A binder for this site has to cover a mixed surface, where aromatic and aliphatic side chains from a helix, strands and loops lie among charged and polar groups. The chemical problem is to shield the greasy parts from water without burying a polar group that has no partner. The target is a DUF6970 domain-containing protein from Bacteroidota, possibly just one domain of it, and the binder is a nanobody. Structures and outcomes alike are computed, so every statement about binding is a prediction and none rests on measurement.

Target sequence: MKYILLMSAGLMIFAACNKSGKITGGSACIKGKVTDFRSGTEICSSGATVKQYTFQSQNVYVFDQGTCGADFARPVLHENCDTLGFLGGIAGNGAINGQHFYDNATYVSTIWSN

Starting nanobody: QVKLQESGGGLVQPGESLTLSCAVSVRMFFAYDLGWYRQAPGKQREMVASISAVGTTKYLDSVKGRFTVSRDNTKNTVKLQMNSLKPEDTAIYYCNAIRVGSSPLEEYWGQGTQVTVSS

Predicted complex (target, then binder):
């Protein structure tokens, strides 16, 4: 038998498309955005996360590409996938809707990480 | 590869409407500011309308009340509704996307779609 059947190692590449973590929360829309996010080439190979918080009485999600680039801005999404604002980046943003995010948000869970 | 593809241009009579659409093939579409620009023959390219990642819109004064920009973060599209079209709106219309907070600047342009309003 030829290792042409080993070309089914391309099947193993299919397994490599499955990122290192499961998506354990969020609306259907948020899960879709996490799926897109984790497949992107712009996130760090490790240390990328999507974290759920309660902020201003709403579920919000912070998409963190990791620390391999110090100027990465982290989008903050509402449960309906609207972008509420950005944290960090070159501007060093810390506020969403006029309030400092980490002073006013309660961590709920990490719904995905690699 | 990132691609911006405009559609919906054409030839119309004064007072008619067109809807331009731009499909934007980026992975984190929700992290981009989006815009529509136009360029008439012999003129500089000018911003017509923009919509930020958080939904804030801006308009060229001459189109306010007639044009409406919108985005669909589910379909990764930005649209320009153009009502009450005038001959002076005749131009090539370009879609633009800028990644918020990028350094160096991450910016993409479409190839444009022609809008012609007969005089």
């Amino acid at each position: 038998m030829k290792y042409i059947l080993l070309m089914s190692a391309g099947l193993m590449i299919f397994a490599a498309c499955n990122k290192s973590g499961k998506i354990t929360g969020g609306s259907a829309c948020i899960k879709g955005k996490v799926t897109d996010f984790r497949s992107g080439t712009e996130i760090c190979s490790s240390g990328a996360t999507v974290k759920q918080y309660t902020f201003q009485s709403q579920n919000v999600y912070v998409f963190d590409q990791g620390t391999c680039g110090a100027d990465f801005a982290r989008p903050v999404l509402h449960e309906n996938c609207d972008t509420l604002g950005f944290l960090g980046g070159i501007a060093g943003n810390g506020a969403i809707n006029g309030q400092h995010f980490y002073d006013n948000a309660t961590y709920v869970s990490t719904i995905w990480s690699n | 590869q990132v691609k911006l593809q405009e559609s919906g241009g054409g030839l119309v009579q004064p007072g008619e409407s067109l809807t331009l659409s731009c499909a934007v093939s980026v992975r984190m579409f929700f992290a981009y500011d989006l815009g529509w620009y136009r360029q008439a023959p012999g003129k500089q390219r000018e911003m017509v309308a923009s919509i930020s990642a958080v939904g804030t819109t801006k308009y060229l004064d001459s189109v306010k009340g007639r044009f409406t920009v919108s985005r669909d973060n589910t379909k990764n599209t930005v649209k320009l509704q153009m009502n009450s079209l005038k001959p002076e709106d005749t131009a090539i219309y370009y879609c633009n996307a800028i990644r918020v907070g990028s350094s160096p600047l991450e910016e993409y342009w479409g190839q444009g779609t022609q809008v012609t309003v007969s005089s």

Numbering runs sequentially along each chain and follows no antibody scheme. At the start, the binder's CDR1 places R27 by target S39 and G40, M28 against target F37 and P75, and F30 among target K33, F63, P75 and L77. Binder A31, A53 and V100 gather around target F86. In CDR3, R99 hydrogen-bonds to target Q65, and S103 touches target I90. Each trial alters the running best, initially this design, and is compared with it.

Trial 1, F30L/R99G, ranks far worse. The variant cannot be placed reliably on the target, so its contacts are unknown. Leucine keeps position 30 hydrophobic but gives up the flat ring that lay against target F63 and P75, while glycine removes the side chain that bonded to target Q65. Either loss could be responsible.

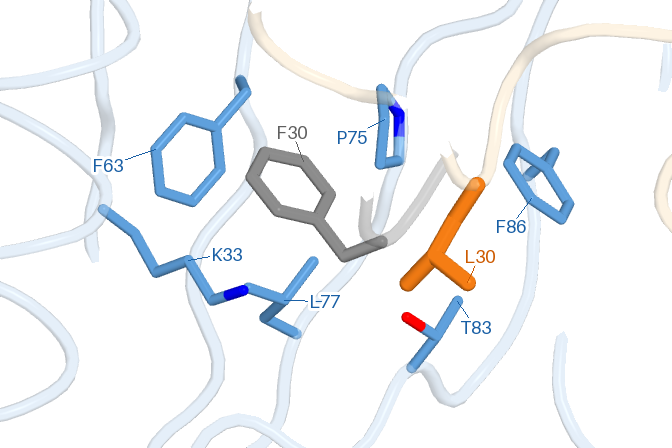
F30L beside target K33, F63, P75 and L77, with the old side chain gray, the new one orange and target residues blue. Dashes in these pictures mark polar contacts in a single prediction; the description keeps to bonds found in a majority of the models.

In trial 2, R99Q/V100Y, predicted affinity increases. Binder Q99 finds no lasting partner, but Y100 keeps valine's contact with target F86, reaches target A73 and hydrogen-bonds to target N93. Binder M28 and N73 gain contacts with target Q65 and C81 respectively, while those with target L84 and I90 lapse. Tyrosine's ring and hydroxyl plausibly suit this mixed patch, though the two changes are not separated. Both enter the running best.

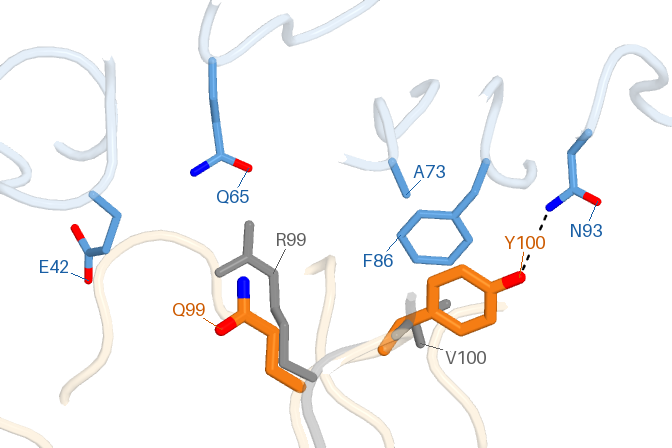
R99Q/V100Y with target E42, Q65, A73, F86 and N93.

Trial 3 makes F30Y, which is predicted to bind far worse. No dependable binding position emerges, although the only addition is a hydroxyl on the tip of a CDR1 ring. The likely reading is that the pocket lined by target F63, P75 and L77 lacks either room for that oxygen or a partner to replace the water it must shed.

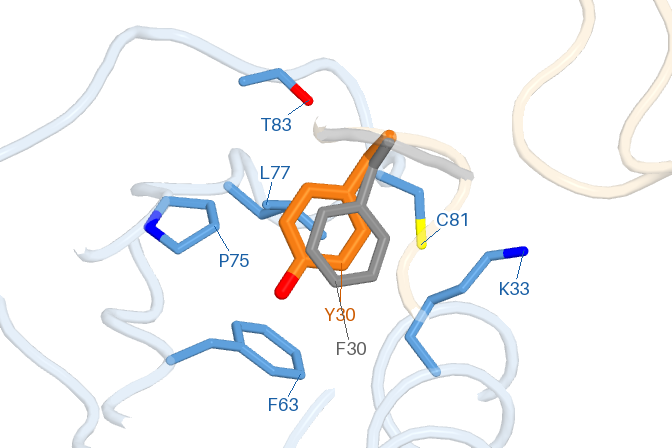
F30Y overlaid on the earlier design's pose, with target K33, F63, P75 and L77.

With F30Y/Y100V, trial 4 ranks far worse, and the model cannot settle on a complex. Valine lacks the hydroxyl that bonded to target N93, but F30Y does comparable damage alone, so little can be learned about position 100.

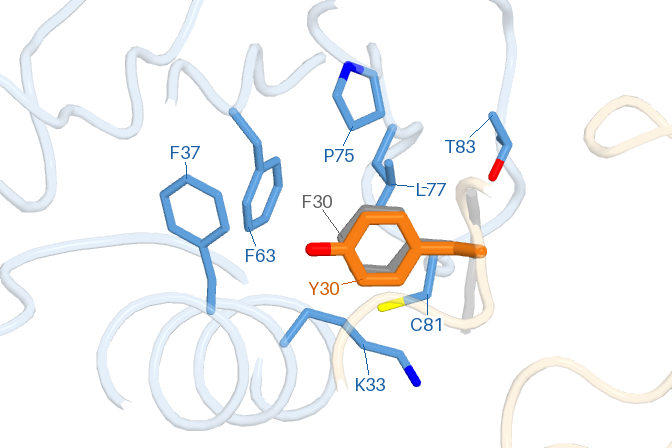
F30Y near target K33, F37, F63, P75 and L77.

Predicted affinity decreases sharply in trial 5, F30Y/V54K. The binder's placement is again uncertain. Lysine brings a long, charged chain to the CDR2 position where valine rested against target T83, but its own effect is masked by the tyrosine at 30.

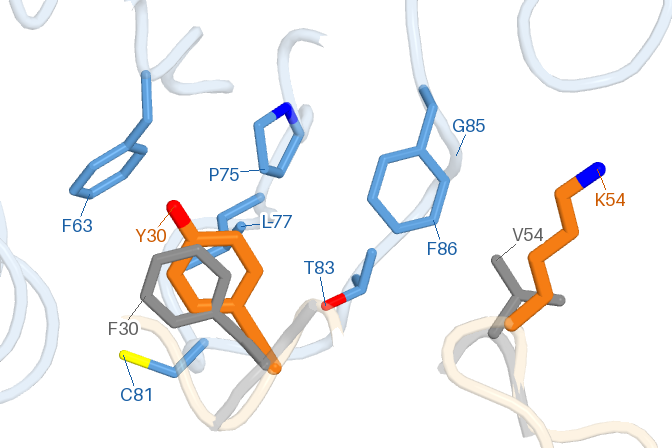
F30Y/V54K superimposed on the earlier design's pose, with target F63, P75, L77, T83 and F86.

Trial 6, R27Y/Y100R, is predicted to bind better. In CDR1, arginine had reached only target S39 and G40. Tyrosine lies across target F37, G40, E42 and I43 and hydrogen-bonds to target Q65, while its backbone bonds to that of target F37. In CDR3, R100 keeps touching target F86 but gives up target A73 and N93. The contacts point toward position 27 as the source of the gain, though this pair alone cannot establish that. Both changes are carried forward.

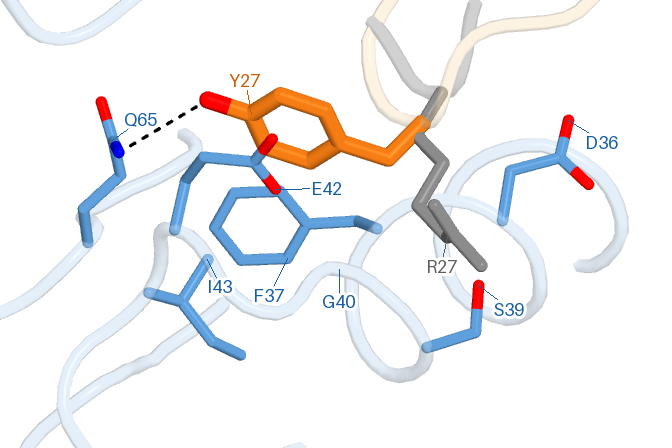
R27Y with target F37, S39, G40, E42, I43 and Q65.

The changes in trial 7, F30W/R100K, are predicted to be very harmful. The variant has no trustworthy pose. Tryptophan's double ring may be too bulky for the space phenylalanine fills beside target F63 and L77. Lysine preserves the charge at binder position 100, next to target F86, but its contribution cannot be separated.

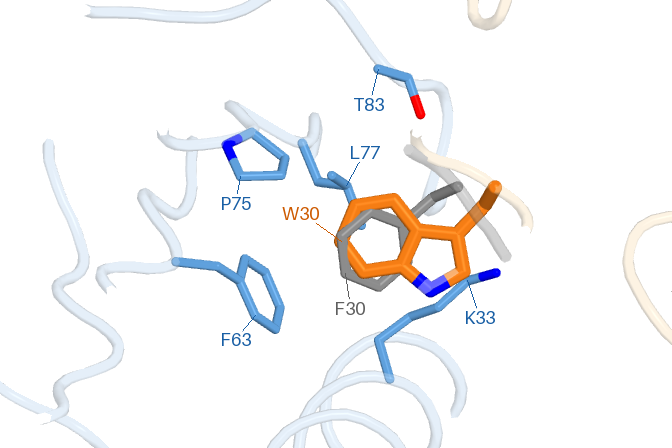
F30W with target K33, F63, P75, L77 and T83.

Trial 8 restores the starting arginine with Q99R, and the design ranks better. Where glutamine had no consistent partner, R99 hydrogen-bonds to target Q65 and to the backbone of target A73. The neighboring stretch of CDR3 engages too: binder G101 and S103 form backbone-to-backbone bonds with target I90 and D71 respectively, and binder S102 bonds to the backbone of target A73. Binder R100 leaves target F86. Arginine's length and multiple hydrogen-bond donors probably help seat the whole loop. The running best now carries Y27, R99 and R100.

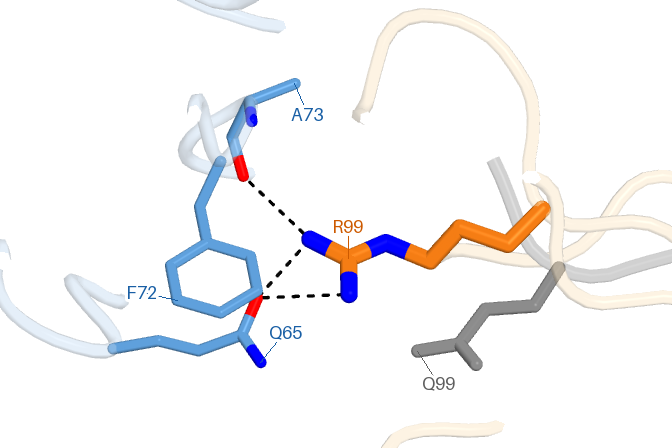
Q99R with target Q65, F72 and A73.

Trial 9, F30M/S102Y, is predicted to bind far worse. Methionine still touches target F63, P75 and L77 and keeps the backbone bond to target T83, but no longer contacts target K33. Binder Y102 trades serine's bond to target A73 for contact with target F72, and binder R99, G101 and S103 all lose their bonds to the target backbone. New interactions with target E42, a hydrogen bond from binder Y27 and a salt bridge from R99, do not compensate. Both the pocket and the loop are disturbed, so the blame cannot be assigned.

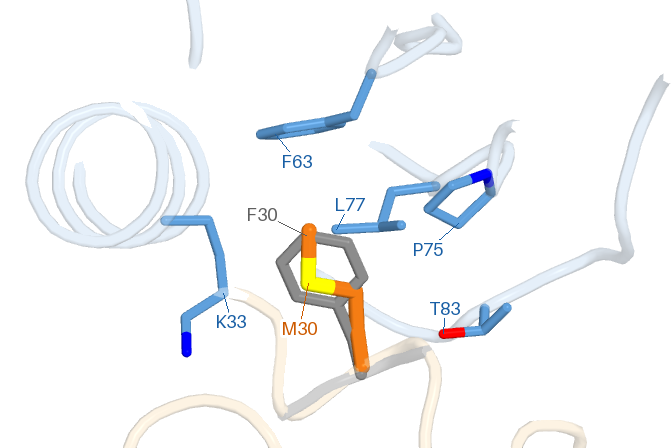
F30M with target K33, F63, P75, L77 and T83.

When trial 10 makes Y27R, predicted affinity decreases. Arginine retreats to target S39 and G40, abandoning target F37, E42, I43 and Q65. In CDR3, R99 and S103 also lose their bonds to the backbones of target A73 and D71. This reversal isolates position 27 and supports tyrosine there. A broad ring with a polar tip seems to suit the surface better than a flexible cation does, even with the acidic target E42 nearby.

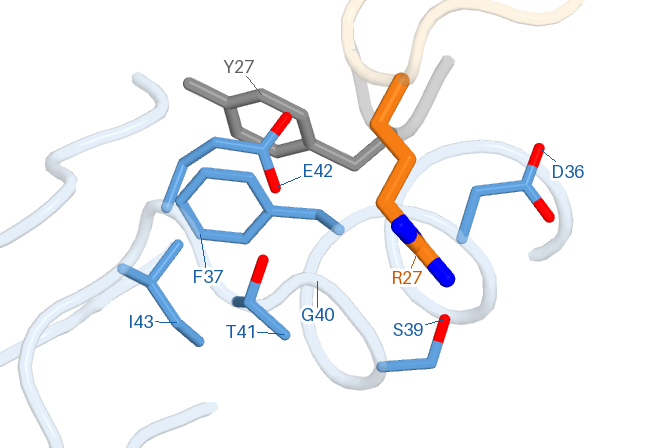
Y27R with target F37, S39, G40, E42 and I43.

S103P, in trial 11, ranks worse. Proline still touches target I90, but the backbone bond to target D71 disappears, as might be expected of a residue that has no amide hydrogen and restricts the chain's shape. Binder Y27 also slips away from target I43 and Q65. It gains a bond to the backbone of target F37, and binder R99 forms a salt bridge with target E42, but these evidently fall short.

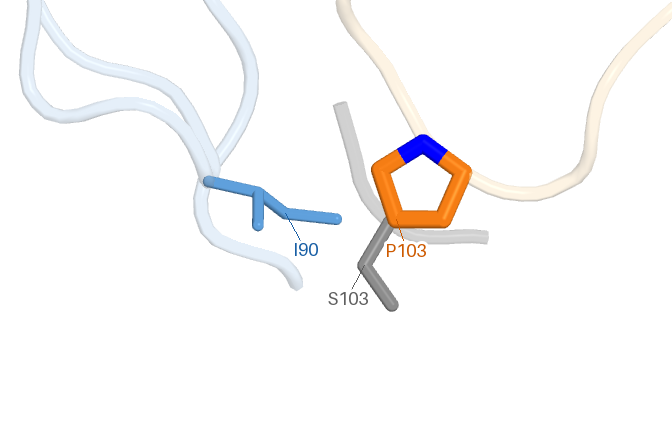
S103P beside target I90.

Trial 12 makes S102N, a change predicted to be harmful. Asparagine keeps the bond to the backbone of target A73 and adds contact with target F72. However, binder S103 loses its backbone bond to target D71, and Y27 no longer rests against target Q65. The larger side chain may nudge the loop out of place, so that a local gain costs contacts elsewhere.

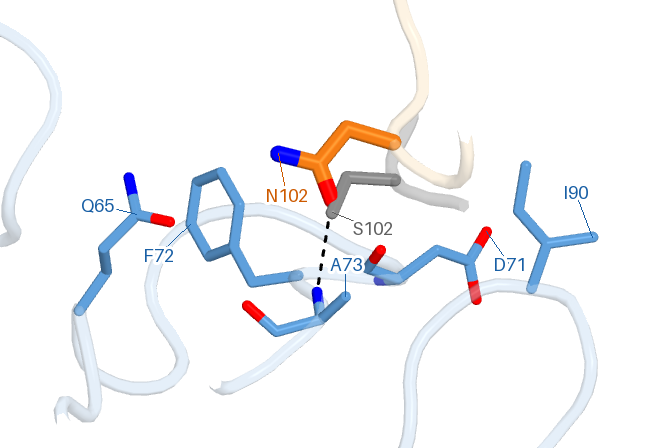
S102N with target Q65, D71, F72, A73 and I90.

Trial 13 combines Y27R/S103P and ranks far worse. Binder R27 is confined to target S39 and G40, and P103 touches target I90 without bonding to target D71. Binder R99 and G101 lose their bonds to the backbones of target A73 and I90. Each change is unfavorable alone, and weakening CDR1 and CDR3 together appears to compound the cost.

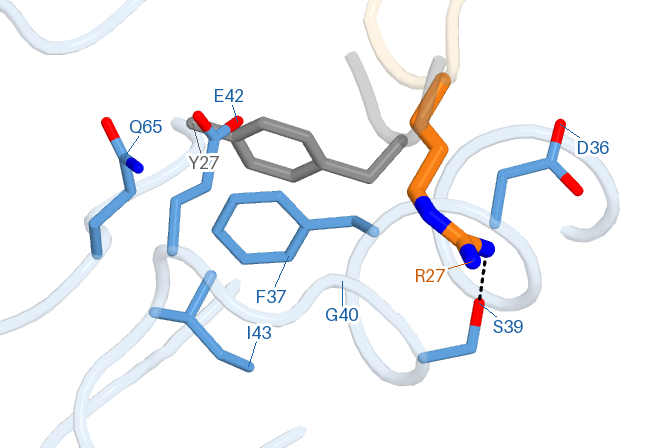
Y27R with target F37, S39, G40, I43 and Q65.

Predicted affinity decreases steeply with S102A in trial 14. Without the hydroxyl, position 102 loses its bond to target A73 and has no persistent contact. Binder R99 also lets go of that backbone, and Y27 draws back from target I43 and Q65, although R99 gains a salt bridge to target E42 and R100 returns to target F86. Taken with the asparagine result, this suggests that position 102 needs a hydrogen-bonding group on a short side chain.

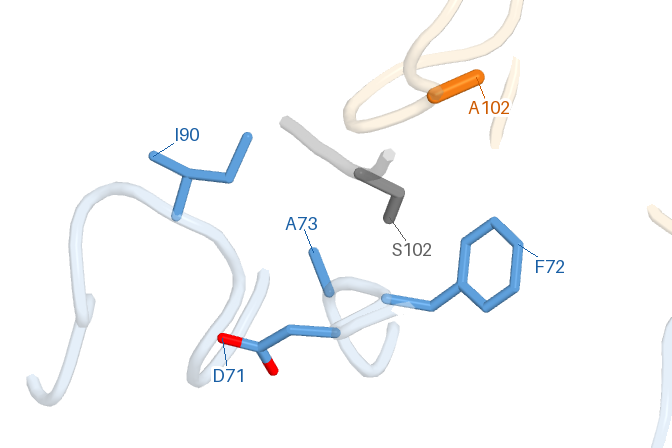
S102A with target D71, F72, A73 and I90.

Trial 15, A31G/G101L, is predicted to bind far worse, and yields no credible arrangement of the two proteins. Glycine at 31 removes the methyl that met target F86. Leucine at 101 adds bulk where the binder's backbone approached that of target I90, and may forbid a turn that glycine allows. Either explanation is possible.

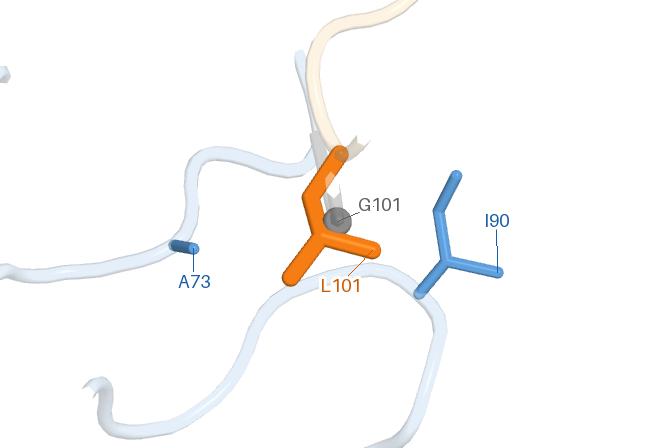
G101L overlaid on the earlier design's pose, with target A73 and I90.

In trial 16, R100V/S103P is predicted to be harmless, ranking about level with the running best, which it does not replace. Valine touches target F86, whereas arginine had no stable partner. Proline gives up target D71 and I90 for target A70 and F72. Binder V54 regains target L84, while Y27 and R99 shift much as they do with proline alone. Since S103P by itself ranks worse, valine appears to offset its cost, perhaps through the hydrophobic contact with target F86. Whether it would help alongside S103 is untested.

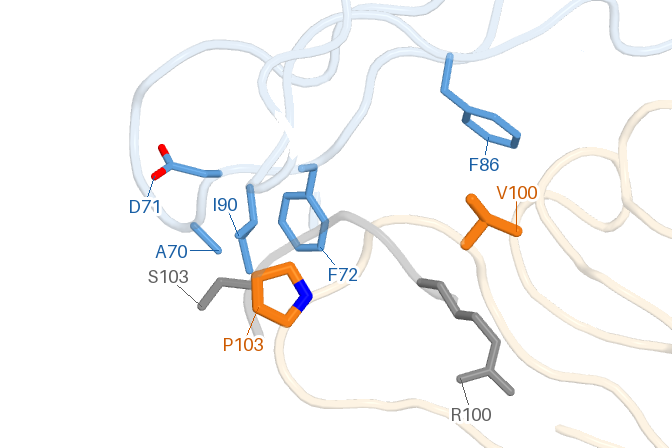
R100V/S103P with target A70, D71, F72, F86 and I90.

Trial 17, F30E, ranks far worse and leaves the binding position unresolved. Glutamate removes the ring and offers a carboxylate to a largely nonpolar pocket. Target K33 is close by, but any attraction to it presumably cannot repay the cost of stripping water from the charge.

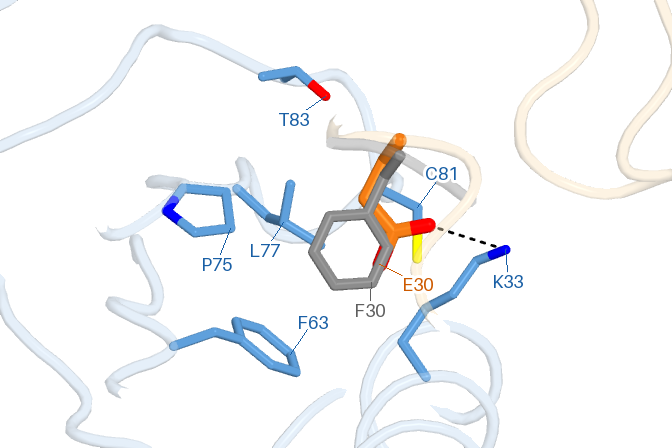
F30E with target K33, F63, P75 and L77.

The best design overall is the one from trial 8. It differs from the start by R27Y/V100R and is predicted to bind far better, with moderate confidence in the modelled interface.

Final nanobody: QVKLQESGGGLVQPGESLTLSCAVSVYMFFAYDLGWYRQAPGKQREMVASISAVGTTKYLDSVKGRFTVSRDNTKNTVKLQMNSLKPEDTAIYYCNAIRRGSSPLEEYWGQGTQVTVSS

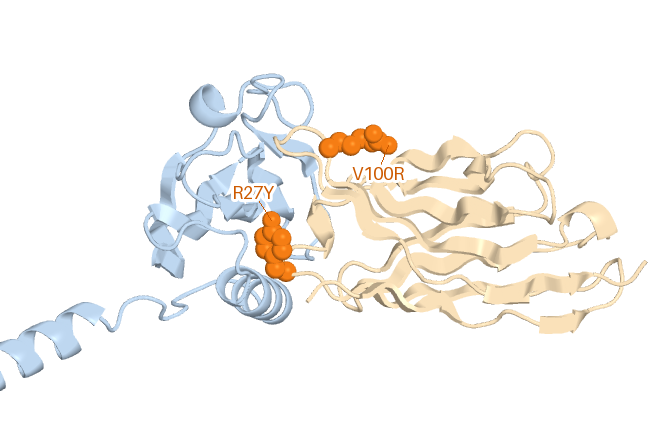
The whole final complex, with the target pale blue, the binder pale orange and side chains that differ from the start as orange spheres.

The predictions favor a binder anchored by phenylalanine at position 30, among target K33, F63, P75 and L77. Tyrosine and glutamate there are each very harmful alone, and leucine, methionine and tryptophan appear only in pairs that rank far worse. At binder position 27 they favor tyrosine over arginine, spanning target F37 to I43 and bonding to Q65. Binder M28, A31, A53 and V54 supply supporting contacts around target F37, F86 and T83, though none is tested singly.

In CDR3, the predictions favor arginine at 99 and serines at 102 and 103, which together with G101 bond to the target backbone at D71, A73 and I90. Position 100 is more permissive, with valine, tyrosine and arginine all present in designs that lead at some point. The changes to avoid are replacing binder F30, enlarging S102 or removing its hydroxyl, and introducing proline at 103 on its own. Added contacts, even a salt bridge to target E42, are not predicted to pay when they come at the expense of the loop's backbone bonds.